Biochemist: The target is a bacterial DUF5615 domain-containing protein, with this sequence: MKILIDMNLSPDWVAVFGRYNITAVHWSTVGDTREKDSVIMEWARTNGYIVFTHDLDFGSLLAATGANTPSVIQVRTQDILPSSIENIVISALNQFESSLFSGALLTVDKAQSRVRILPIKRG

The starting minibinder is: QLYEEYRERYREQKKRQIRRFYKRLMEAVERFLEYLEREGGVSREEANRLEDEMMDYLFRKLREAYNAV

A model of the two together, with the target as the first chain:
């Protein structure tokens, strides 16, 4: 499992995921910090990364394009600091690992995490 | 040739405008349901359920608008 951390989440998540033997990179170490979301998504797809974000942008791209990959983990908590939400994020990853491997939009929340299997269907 | 390149750039700009528009709607949904939870009108669990239903609707409309370009 490889995680690409979006610019709107702390680079400290790299070390957090590392403690659980999860490879992670923050986008600031990969490319242009002002890069378009579509380019970030294509990079993640091509290199086998799951996108980790607090923003609606990546889920919206999955919906708009009907893509099967990359999987996106969208955090929907008010506090996004790793010290505050580490346990619920790791728990959600463990719970939905097979879905994330095959293609999913995972919404992480303190009450309940929810998964949508890709492609996001219409009709 | 240049005309076709112009039309492709126009379509991409239109797609970005559509995504921005629907993102604003999705953000408004989040704020409204957060307000309802705070004022005691719904529980956190009910707000999440309503939000997911509204997001599914917006995802569908976004897909339709995106494909019409």
């Amino acid at each position: 499992m490889k995680i690409l951390i979006d610019m709107n989440l702390s680079p400290d998540w790299v070390a957090v995921f590392g403690r659980y033997n999860i490879t992670a990179v923050h986008w600031s170490t990969v490319g242009d910090t002002r890069e378009k979301d579509s380019v970030i998504m294509e990079w993640a797809r091509t290199n086998g990364y799951i996108v980790f974000t607090h923003d609606l942008d990546f889920g919206s791209l999955l919906a708009a394009t009907g893509a099967n990959t990359p999987s996106v983990i969208q955090v929907r908590t008010q506090d996004i600091l790793p010290s505050s939400i580490e346990n619920i994020v790791i728990s959600a990853l463990n719970q939905f690992e097979s879905s994330l491997f095959s293609g999913a939009l995972l919404t992480v929340d303190k009450a309940q995490s929810r998964v949508r299997i890709l492609p996001i269907k219409r009709g | 040739q240049l005309y076709e390149e112009y039309r492709e750039r126009y379509r991409e700009q239109k797609k970005r405008q559509i995504r921005r528009f629907y993102k604003r709607l999705m953000e408004a949904v989040e704020r409204f349901l957060e307000y309802l939870e705070r004022e005691g009108g719904v529980s956190r669990e009910e707000a999440n359920r309503l939000e997911d239903e509204m997001m599914d609707y917006l995802f569908r409309k976004l897909r339709e608008a995106y494909n019409a370009v």

All structures and binding effects here are model predictions, so experiments might show something different.

The first candidate is K23H, in the binder's first helix. K23 lies against target D57 and forms salt bridges with D55 and D57. Will the target be bound less tightly?

Structural biologist: Yes, less tightly, by prediction. H23 hydrogen-bonds to target D55 and rests on L56, but the salt bridges disappear. A shorter, mostly neutral histidine probably serves this acidic patch less well than lysine. The starting design remains the current lead.

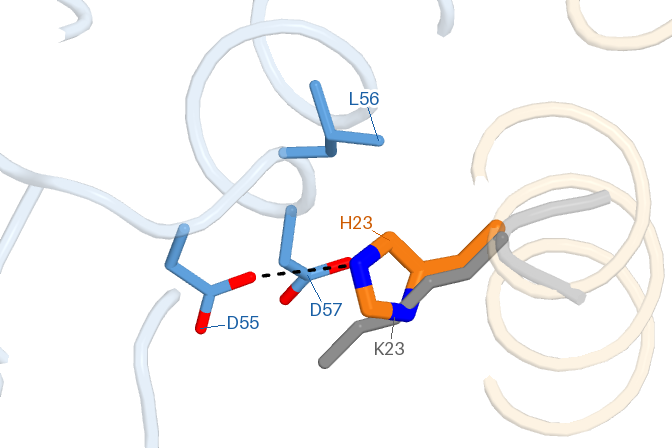
Binder K23H, with the old side chain in gray, the new one in orange, and target D55, L56 and D57 in blue. Throughout, dashed lines are the polar contacts of just the one model drawn; the text counts only contacts that most of the models share.

Biochemist: In the binder's second helix, N48 hydrogen-bonds to target D109 and leans on R114. Does N48D tend to improve or spoil binding?

Structural biologist: It tends to spoil predicted binding. D48 loses those contacts and puts a negative charge near target D109. Aspartate is about the size of asparagine, so repulsion and the missing hydrogen-bond donor are the likely causes.

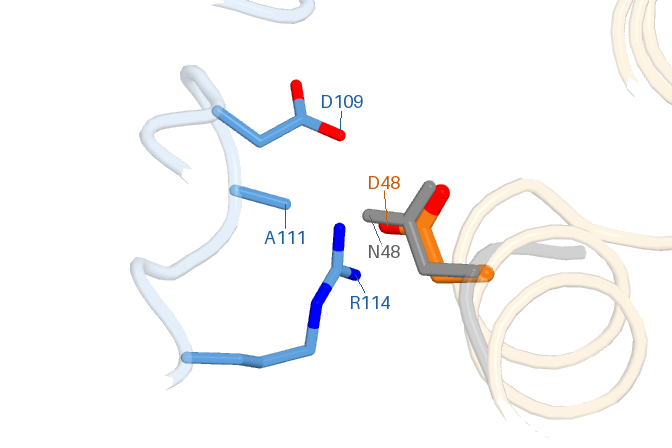
Binder N48D with target D109, A111 and R114.

Biochemist: Binder E34, in the first helix, hydrogen-bonds to target Q78. Is E34M likely to hurt the interaction?

Structural biologist: Yes, it is expected to hurt. M34 finds no stable partner, and the binder also loses polar links to target D55 and D109. Methionine cannot replace glutamate's hydrogen bond, which may help hold the helices in position.

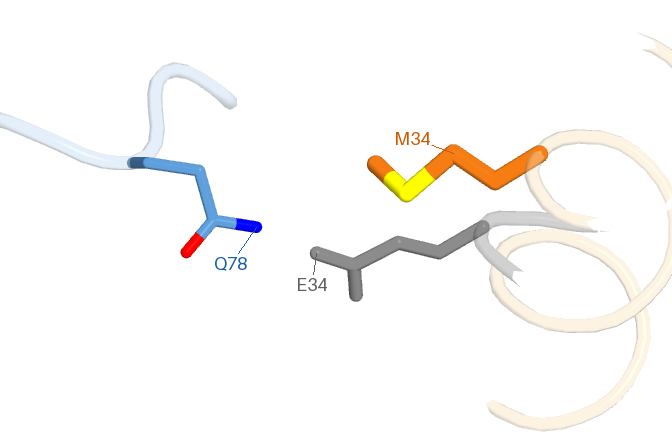
Binder E34M with target Q78.

Biochemist: Binder D56, in the second helix, forms a salt bridge with target R116. Is binding impaired by D56Y?

Structural biologist: Yes, modelled binding is impaired. This candidate cannot be placed reliably on the target, so the tyrosine's contacts are unknown. Trading a compact charged partner for a bulky neutral ring is a plausible cause.

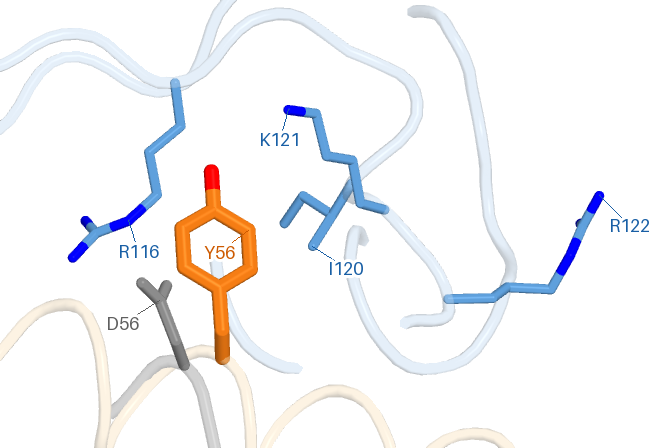
Binder D56Y with target R116, I120, K121 and R122.

Biochemist: Does D56N, which replaces that same partner of target R116 with an amide, undermine what the current lead does well?

Structural biologist: Yes, the prediction is that it does. N56 hydrogen-bonds to target R116, but the salt bridge is gone, as is the bond from binder N48 to target D109. Since a similarly sized amide and a large ring both fall short, the negative charge seems to matter.

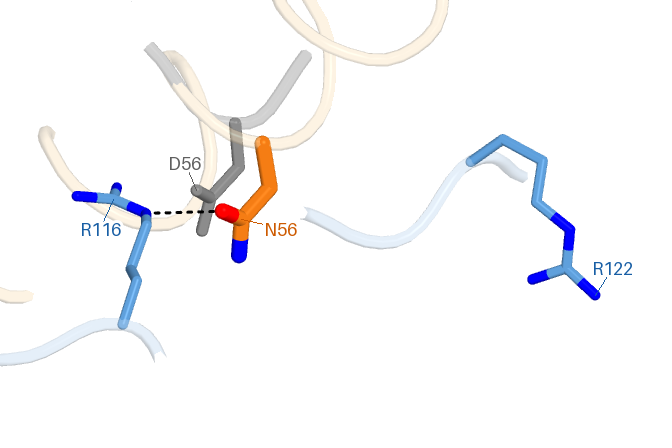
Binder D56N with target R116 and R122.

Biochemist: Binder F59, in the second helix, nestles against target A63, L105, R116 and I120. Will the target be held less tightly after F59N?

Structural biologist: Yes, far less tightly in the prediction, and no dependable bound arrangement emerges. I infer that a small polar amide cannot cover this largely hydrophobic patch the way a phenyl ring does.

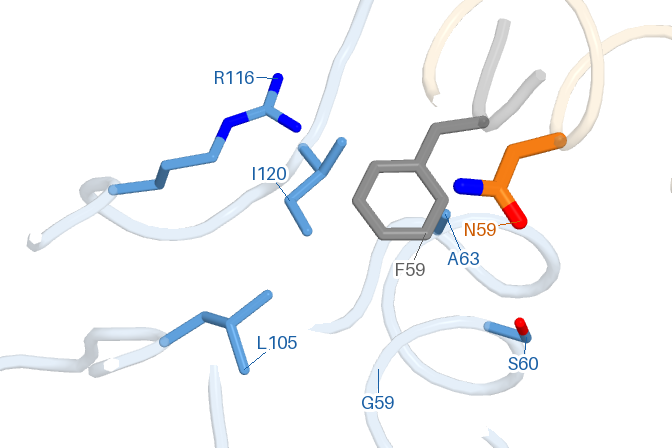
Binder F59N with target A63, L105, R116 and I120.

Biochemist: Binder E27, in the first helix, only grazes target L56. Does E27Y improve binding or spoil it?

Structural biologist: It seems to do neither, as computed. Y27 lies against target L56 and hydrogen-bonds to its backbone, while binder K23 loses its salt bridge to target D55. The gain and loss may cancel, and the substitution is not kept.

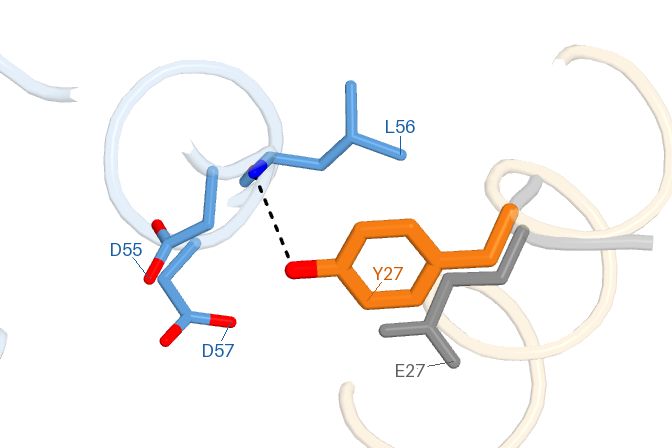
Binder E27Y with target D55, L56 and D57.

Biochemist: Binder R63, in the second helix, contacts target A64 and R122 and hydrogen-bonds to the backbone of I120. Is R63G likely to hurt?

Structural biologist: No, the predicted interaction stays about the same. G63 merely brushes target A63 and A64, and some contacts elsewhere fade, but binder D56 gains a salt bridge to target R114. Removing positive charge near the target's arginines may offset the losses. The current lead keeps R63.

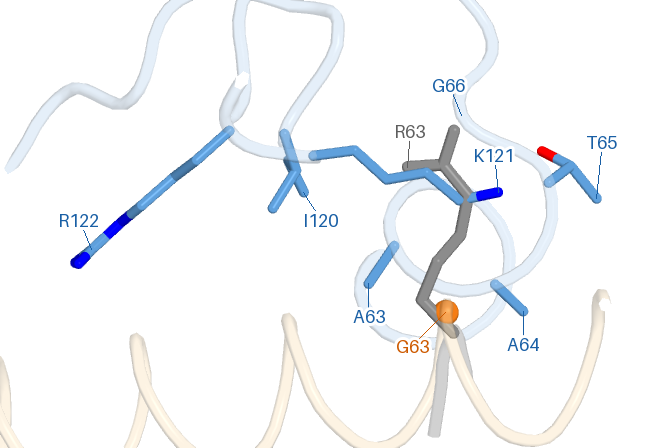
Binder R63G with target A63, A64, I120 and R122.

Biochemist: The next candidate combines R44D and F59E in the second helix. Binder R44 pairs with target D109 and touches A111, while binder F59 covers the hydrophobic patch. Is binding impaired?

Structural biologist: Yes, it is predicted to be. D44 has no lasting contact. E59 still touches target A63 and I120 and forms a salt bridge with R116, but no longer reaches L105. The new charge pair apparently cannot repay the losses, though I cannot divide the blame between the substitutions.

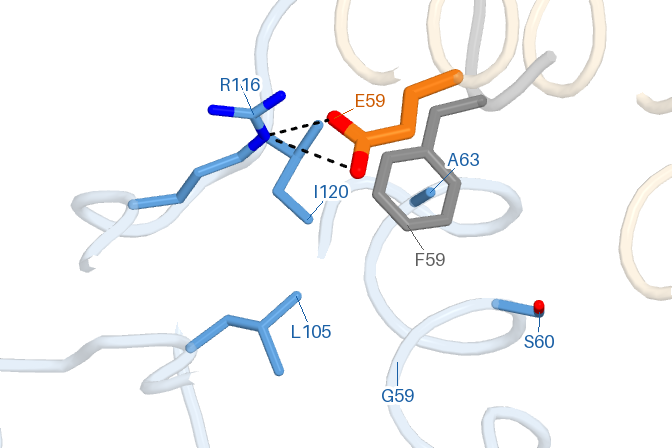
Binder F59E with target A63, L105, R116 and I120.

Biochemist: Binder R19, in the first helix, rests against target L61. Does R19N undermine the current lead?

Structural biologist: Yes, it undermines predicted binding, and the placement is too uncertain to describe new contacts. Arginine has a long hydrocarbon stem that can lie against leucine, and asparagine may simply lack the reach.

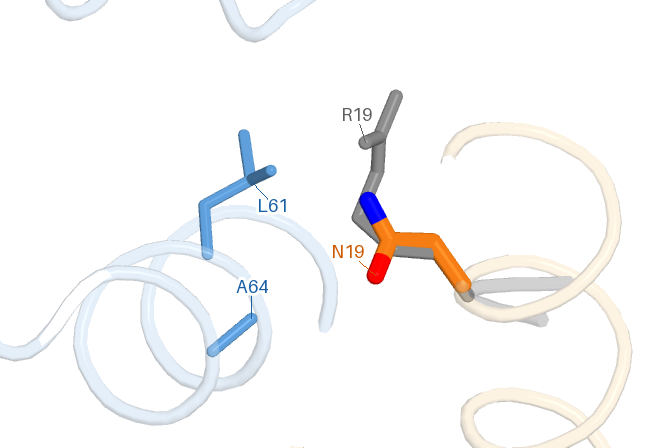
Binder R19N with target L61 and A64.

Biochemist: Binder L62, in the second helix, sits against target S60 and A64. Will the target be bound less tightly after L62A?

Structural biologist: Yes, the computed binding is far weaker, with no trustworthy arrangement of the complex. Leucine probably fills the space over those small residues of the target's helix, where alanine would leave a gap.

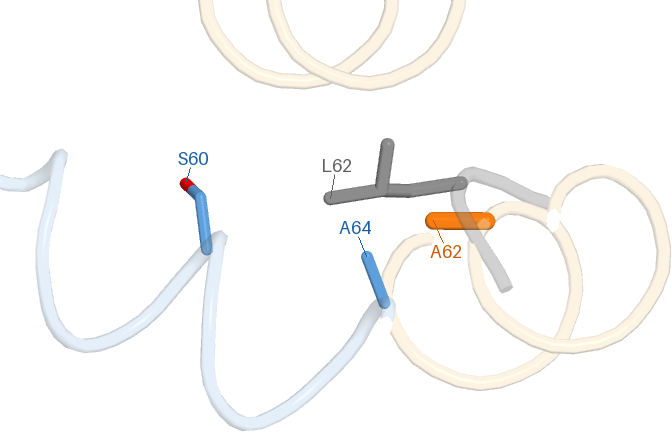
Binder L62A with target S60 and A64.

Biochemist: Binder R60, also in the second helix, lies against target R122. Does R60A tend to help or harm binding?

Structural biologist: It tends to help, according to the prediction. A60 only skims target R122 and G123, and binder Y66 gains contact with target T65. Taking one arginine away from another probably relieves repulsion. This candidate becomes the current lead.

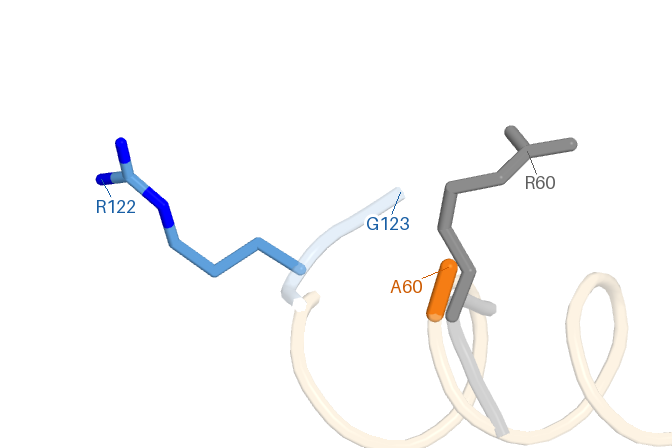
Binder R60A with target R122 and G123.

Biochemist: Binder E30, in the first helix, touches target L56 and R76, making a salt bridge with the latter. Is E30Y likely to hurt the interaction?

Structural biologist: No, it is actually predicted to help. Y30 gives up the salt bridge but still lies against both residues, and its ring may cover the leucine and the arginine's stem better. Elsewhere, binder N48 switches from target D109 to Q112, binder E51 switches from target R76 to R114, and binder R44 releases target D109. Those shifts could contribute too. E30Y joins R60A in the current lead.

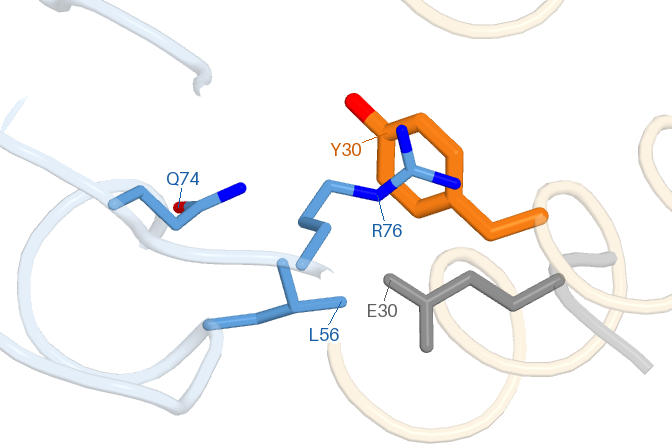
Binder E30Y with target L56, Q74 and R76.

Biochemist: Now F59N comes with R63T. Binder F59 contacts target A63, R116 and I120. Binder R63 touches target A64 and the similarly charged R122, and bonds to the I120 backbone. Is binding impaired?

Structural biologist: Yes, severely, in the prediction. N59 touches target A63 and I120 but loses R116, while T63 hydrogen-bonds to the backbone of target A63 and touches R122. F59N is the likelier culprit, since alone it causes a large predicted loss in the starting design.

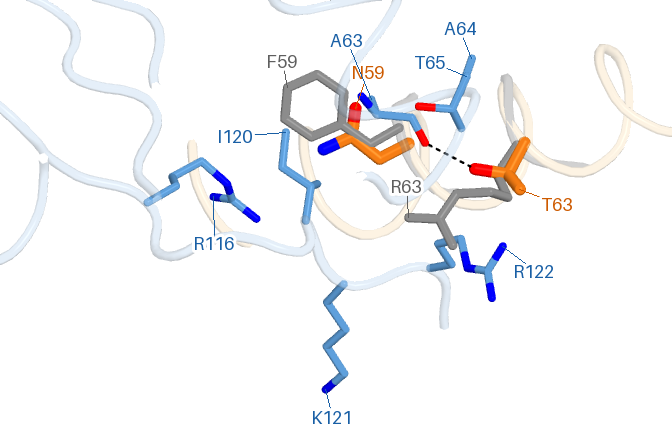
Binder F59N and R63T with target A63, A64, R116, I120 and R122.

Biochemist: Binder R44, early in the second helix, now makes only glancing contact with target A111 and Q112. Does R44V undermine the current lead?

Structural biologist: Yes, modelled binding suffers. Yet V44 settles against target A111, and salt bridges return between binder K23 and target D55 and between binder E51 and target R76. The contacts do not explain this result. R44 stays.

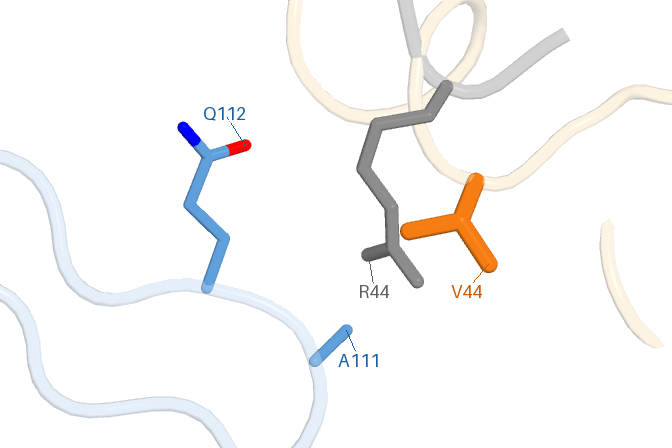
Binder R44V with target A111 and Q112.

Biochemist: Binder N67, near the end of the second helix, scarcely reaches target A64. Will the target be held less tightly after N67E?

Structural biologist: No, more tightly, by prediction. E67 forms a salt bridge with target R122. Glutamate's extra reach and negative charge probably suit this basic region, in keeping with the effect of R60A. N67E is carried into the current lead.

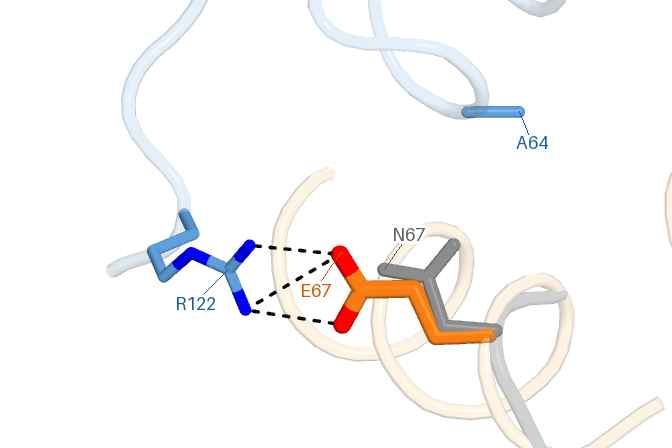
Binder N67E with target A64 and R122.

Biochemist: Binder M26, in the first helix, lightly touches target L56 and S60, and binder M55, in the second, grazes target R116. Do M26E and M55L together tend to improve or spoil binding?

Structural biologist: They tend to improve predicted binding, and both are kept. E26 rests against target L56, while L55 remains at the fringe of target R116. Binder R19 gains a salt bridge to target D57 and contact with S60, and binder K23 moves its salt bridge from target D57 to D55. Better pairing across that acidic patch may explain the gain, but neither substitution can be credited alone.

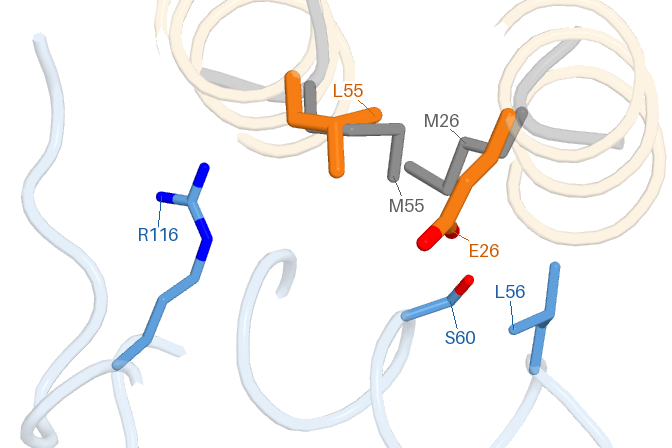
Binder M26E and M55L with target L56, S60 and R116.

Biochemist: Which design is best overall?

Structural biologist: The one carrying M26E, E30Y, M55L, R60A and N67E. It is predicted to bind far better than the starting design, and its interface is modelled with confidence. Its sequence is: QLYEEYRERYREQKKRQIRRFYKRLEEAVYRFLEYLEREGGVSREEANRLEDEMLDYLFAKLREAYEAV

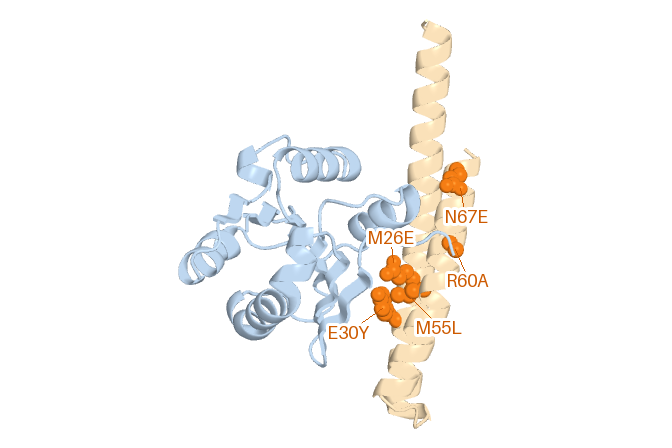
The whole final complex, with the target in pale blue, the binder in pale orange, and side chains that differ from the start as orange spheres.

Biochemist: What does this target want from a binder?

Structural biologist: The predictions favor large hydrophobic side chains at binder positions 59 and 62: phenylalanine against target A63, R116 and I120, and leucine over target S60 and A64. The largest losses come with shrinking these. Tyrosine is also preferred to glutamate at binder position 30, against target L56 and R76.

Around those anchors, they favor complementary charges. Long, basic side chains at binder positions 19 and 23 meet target D57 and D55. Acidic ones at binder positions 56 and 67 meet target R116 and R122. Binder E51 and D52 also pair with target R114, although no candidate changes them. The predictions support keeping binder E34, R44 and N48, and using E26 and L55 as a pair, while positions 27 and 63 tolerate the single substitutions tried.

They disfavor small or polar replacements for the hydrophobic anchors, neutralizing binder D56, and bringing like charges together, as with aspartate at binder position 48 beside target D109. The same seems to hold at binder position 60, where alanine is preferred to arginine beside target R122.